Q: How does an antibody grip a surface where long, charged arginines lie among oily phenylalanines and valines? That is the problem posed by this site on holo-[acyl-carrier-protein] synthase from Caldicellulosiruptor bescii.

The target: MIFNIGIDVVEVDRFKDMKRFDEFLKRVFTSCELEYIKQKRYNPETIAGYFAAKEAVAKALSTGVVFCFKDIEIQKGKTGCPMVKLYNRAEALCFELGIKNIVVSISHQKSVAVAVAIAEK

The starting antibody Fv: VH: QVQLVQSGAEVKKPGSSVKVSCKASGYNITDYGISWVRQAPGQGLEYLGIIYSLIDTTNYNEKFKGRVTITADKSTSTAYMELSSLRSEDTAVYYCARTAFEDYYSDGPIDVWGQGTMVTVSS VL: DVVMTQSPLSLPVTLGQPASISCRSSQHLVLGKSPADLYWFQQRPGQSPRRLIYKVSNRDSGVPDRFSGSGSGTDFTLKISRVEAEDVGVYYCMQGFQLPLTFGQGTKLEIK

A: It has to cover nonpolar surface without burying charges that lack a partner. All structures and binding effects here come from computation rather than experiment. HC and LC mark the antibody's heavy and light chains, and residues with neither label are the target's. Numbering is sequential along each chain.

Q: The first trial combines T to G at HC position 57 with D to N at LC position 37. What happens?

A: The modelled interface deteriorates sharply. LC D37, in CDR-L1, forms a salt bridge with R89, while HC T57, in CDR-H2, only grazes F51 and E55. The variant cannot be placed reliably on the target. Neutral asparagine cannot keep the ion pair, and glycine may loosen its loop, but the effects are not separable. The start remains the incumbent, the best design so far.

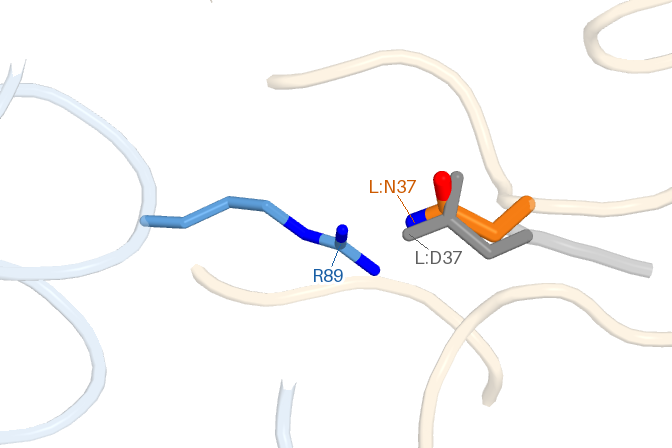
D to N at LC position 37 beside R89, with the old side chain gray, the new one orange and the target's residues blue. In every panel, a dashed line is a polar contact in that particular model; a bond that most other predictions lack is treated as absent in the text.

Q: What about L to Y at LC position 99?

A: This is predicted to strengthen binding, and the variant becomes the incumbent. The CDR-L3 leucine hardly reaches G64. Tyrosine rests against V66, and its backbone hydrogen-bonds to the backbone of G64, so the larger ring may help seat the loop. Elsewhere, HC Y104 gains a hydrogen bond to D71 and contact with N88.

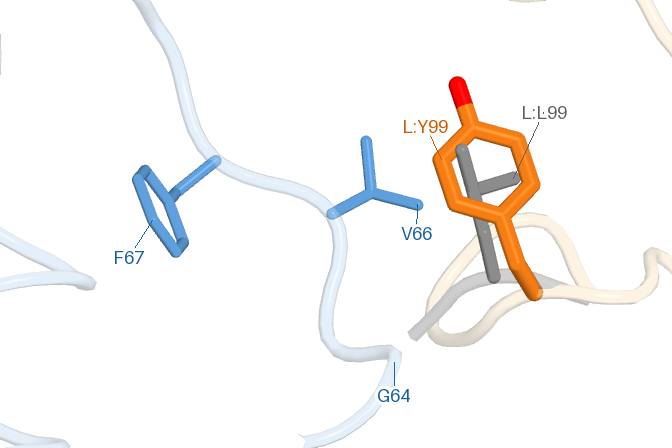
L to Y at LC position 99, with G64, V66 and F67.

Q: And L to E at LC position 31?

A: Binding is predicted to weaken greatly, so the leucine stays. From CDR-L1 it lies against R89, A92 and L93 on a target helix, whereas the glutamate variant has no dependable bound arrangement. Despite the nearby arginine, this spot probably calls for hydrocarbon, since a carboxylate is costly to strip of water.

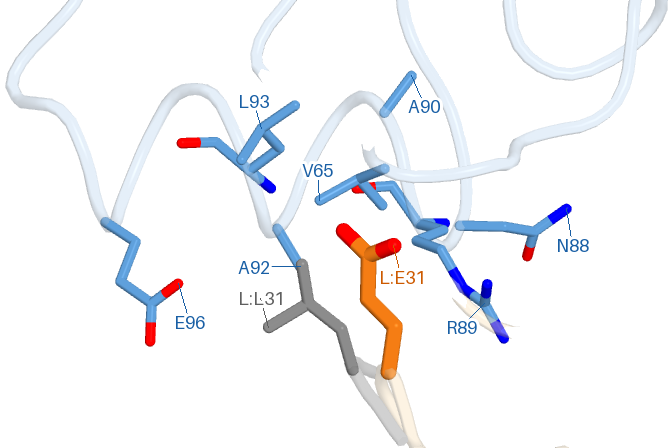
L to E at LC position 31, laid onto the earlier design's pose near R89, A92, L93 and E96.

Q: How does L to P at LC position 31 fare?

A: The modelled interface deteriorates severely, and the incumbent stands. No trustworthy placement emerges. Proline is uncharged, but it probably lacks leucine's reach toward R89, A92 and L93, and its ring may distort the loop.

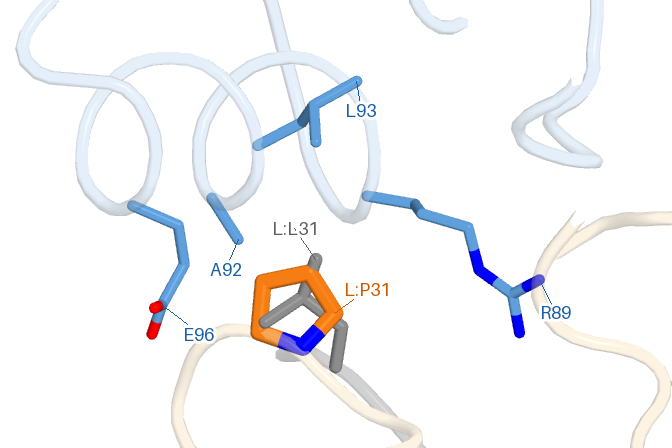
L to P at LC position 31, with R89, A92, L93 and E96.

Q: What follows from I to L at HC position 55?

A: It is predicted to weaken binding greatly and is dropped. This CDR-H2 isoleucine nestles against F24, F51 and F69 and makes a backbone hydrogen bond to R14. With leucine, the antibody's placement becomes uncertain. The side chains are equal in size and differ in branching, which suggests that shape matters in this aromatic patch.

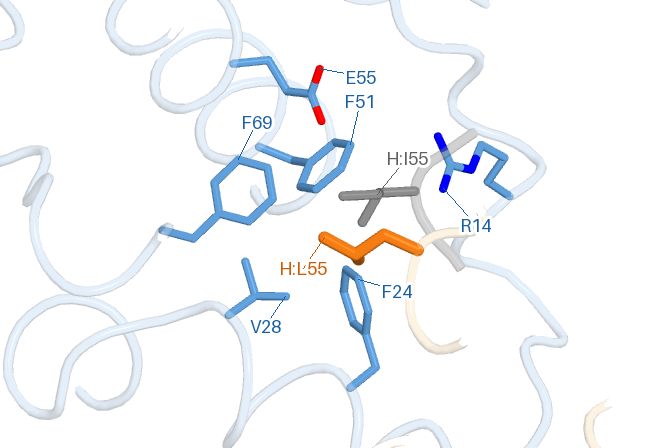
I to L at HC position 55, among R14, F24, F51 and F69.

Q: What does N to P at HC position 28 do?

A: The modelled interface improves, and the proline is carried forward. Both residues lie against R20, so the contacts do not explain the gain. Proline restricts the backbone and might hold CDR-H1 in a suitable shape.

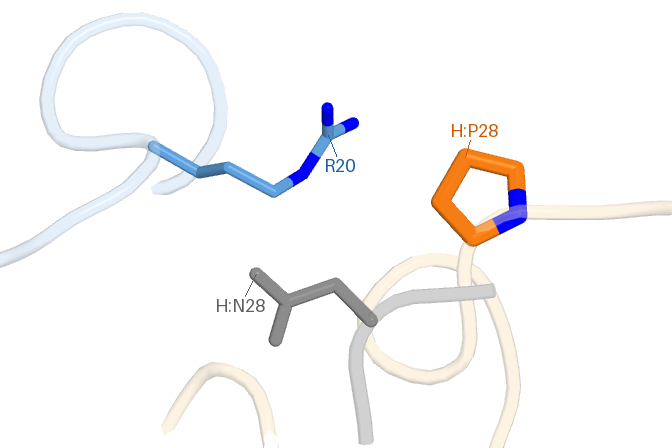
N to P at HC position 28, beside R20.

Q: Suppose L to Y at HC position 54 comes with I to W at HC position 55?

A: The modelled interface deteriorates drastically, and neither is kept. In the incumbent, HC L54 meets E23, F24 and R27, next to HC I55 in the aromatic patch. The variant yields no credible complex. Two bulky rings side by side may overcrowd the area around F24.

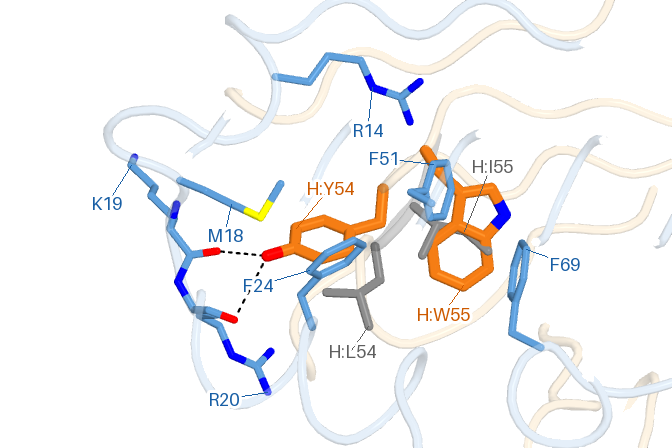
L to Y at HC position 54 and I to W at HC position 55, with R14, F24, F51 and F69.

Q: How about L to I at HC position 54 with Y to F at HC position 105?

A: The pair is predicted to weaken binding, so the incumbent holds. HC I54 keeps F24 but loses E23 and R27. HC I55 also loses F24, and LC Q98 its hydrogen bond to the T63 backbone. HC position 105, in CDR-H3, has no consistent contact with either ring. That points toward the altered branching at HC position 54, though the trial does not isolate it.

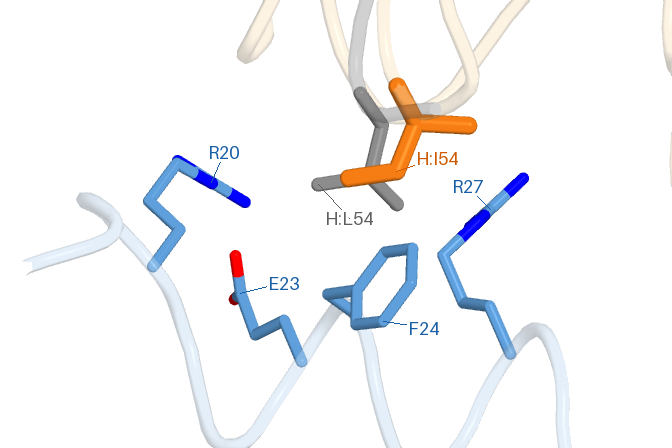
L to I at HC position 54, with R20, E23, F24 and R27.

Q: And I to W at HC position 55 with Y to R at HC position 104?

A: The modelled interface deteriorates, and both are set aside. Tryptophan retains isoleucine's contacts and adds V28, so it can apparently fit when HC L54 is its neighbour. LC L31 also gains E96. In CDR-H3, however, HC Y104 leans on R27, while arginine finds no lasting partner. That loss may outweigh the added packing, but either mutation could be responsible.

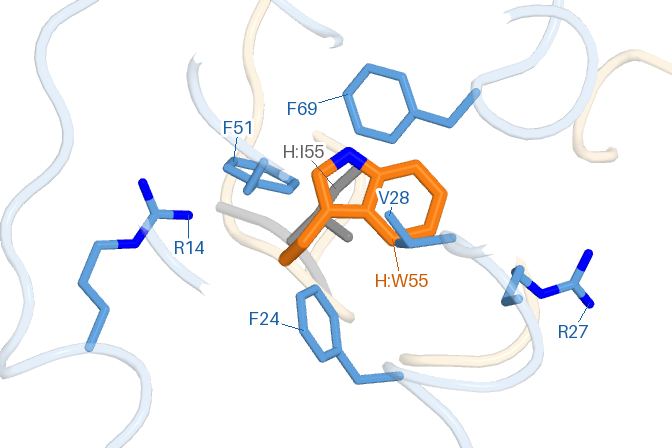
I to W at HC position 55, with R14, F24, V28, F51 and F69.

Q: What happens with Y to L at HC position 104 alone?

A: Binding is predicted to weaken, and the tyrosine stays. Leucine gives up R27 and engages nothing steadily, although LC L31 picks up A92. A flat aromatic ring plausibly suits the target's arginine better than a shorter, branched chain does.

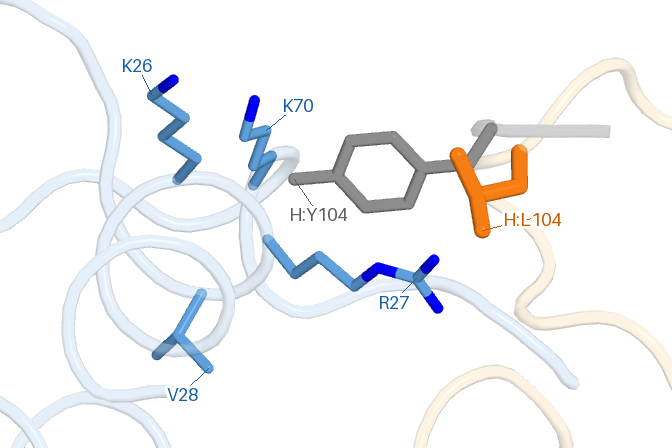
Y to L at HC position 104, near K26, R27, V28 and K70.

Q: What of Y to D at both HC positions 104 and 105?

A: The modelled interface holds about level, and the incumbent is retained. Neither aspartate has a stable target contact, and R27 loses both the tyrosine and a backbone hydrogen bond with HC D31. However, HC D103 gains a salt bridge to R27, and LC L31 reaches E96. The new ion pair may compensate for the missing ring.

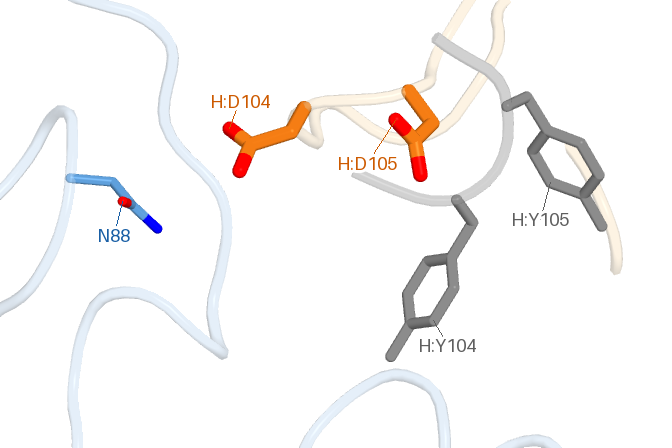
Y to D at HC positions 104 and 105 near N88, with the old binder laid onto the new pose.

Q: How does T to E at HC position 30 do alongside F to L at LC position 97?

A: Together they are predicted to strengthen binding, giving a new incumbent. In CDR-H1, glutamate keeps threonine's contact with R20 but loses the hydrogen bond, and no salt bridge appears. In CDR-L3, leucine preserves the R89 contact and the main-chain hydrogen bond with V66, while letting go of V65. LC L31 gains A92 and E96, and LC Q98 loses its bond to the T63 backbone. Closer seating on the helix or general attraction to R20 might help, but neither mutation can be credited alone.

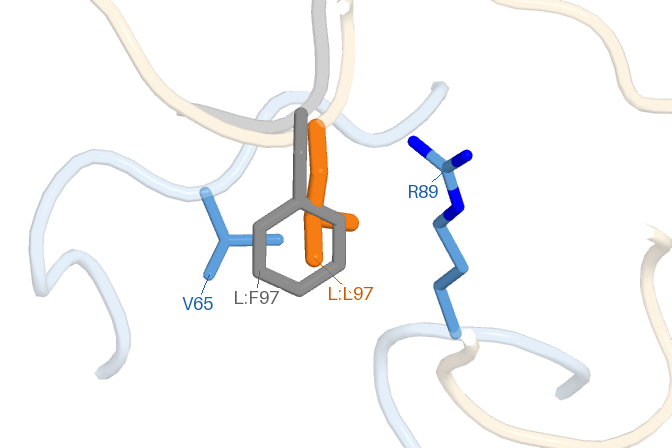
F to L at LC position 97, with V65 and R89.

Q: What about P to A at HC position 28 with L to I at LC position 31?

A: Predicted binding is essentially unchanged, so the incumbent stays. Alanine only brushes R20, where proline sits against it. Isoleucine keeps V65, R89, A92 and L93 but loses E96. HC Y104 gains a hydrogen bond to D71, while HC D31 loses its backbone bond to R27. These shifts may roughly cancel.

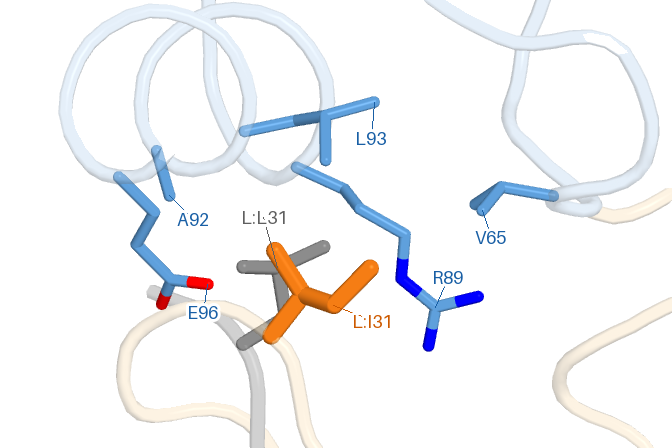
L to I at LC position 31, with V65, R89, A92, L93 and E96.

Q: And E to P at HC position 102?

A: The modelled interface improves, and the mutation is kept. This CDR-H3 glutamate touches V66, whereas proline covers both V66 and F67. A nonpolar ring probably suits that oily loop better than a charge, and may also stiffen the CDR. The gain comes despite HC D31 losing its backbone bond to R27 and LC Q98 losing contact with V65.

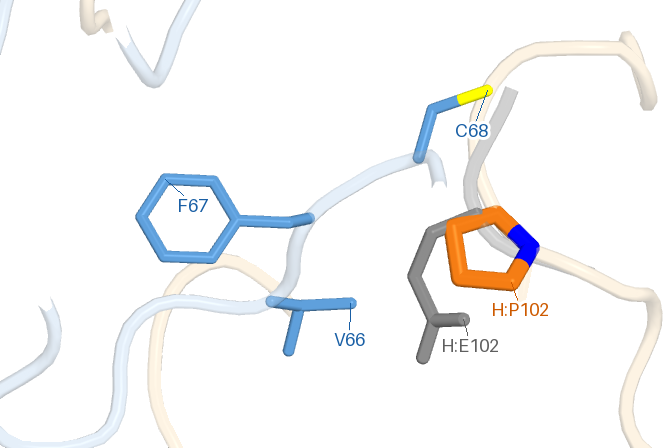
E to P at HC position 102, with V66, F67 and C68.

Q: Which design is best overall?

A: The one carrying HC P28, HC E30, HC P102, LC L97 and LC Y99. Its modelled interface is far better than the start's and is predicted with confidence.

Its sequence: VH: QVQLVQSGAEVKKPGSSVKVSCKASGYPIEDYGISWVRQAPGQGLEYLGIIYSLIDTTNYNEKFKGRVTITADKSTSTAYMELSSLRSEDTAVYYCARTAFPDYYSDGPIDVWGQGTMVTVSS VL: DVVMTQSPLSLPVTLGQPASISCRSSQHLVLGKSPADLYWFQQRPGQSPRRLIYKVSNRDSGVPDRFSGSGSGTDFTLKISRVEAEDVGVYYCMQGLQYPLTFGQGTKLEIK

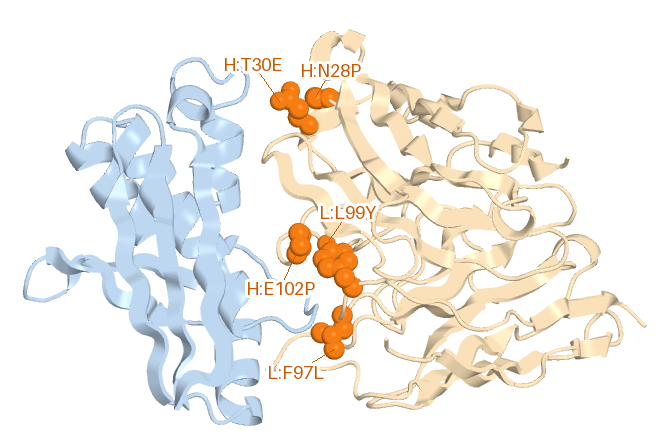
The whole final complex, with the target pale blue, the binder pale orange and side chains that differ from the start as orange spheres.

Q: What does this target want from a binder?

A: The predictions favor precisely shaped nonpolar anchors: HC L54 and HC I55 around F24 and F69, and leucine or perhaps isoleucine at LC position 31 against the R89 helix. Along the loop from G64 to F67, they favor packing by LC Y99 and HC P102, with backbone hydrogen bonds from LC L97 and LC Y99.

The preferred designs give the arginines both acids and packing partners. HC D31 pairs with R20, which HC P28 also touches, and LC D37 pairs with R89. R27 takes the ring of HC F101, and tyrosine is preferred over leucine at HC position 104.

The predictions argue against glutamate or proline at LC position 31, altered branching or paired bulky rings at HC positions 54 and 55, and probably against depriving an arginine of a partner without supplying another.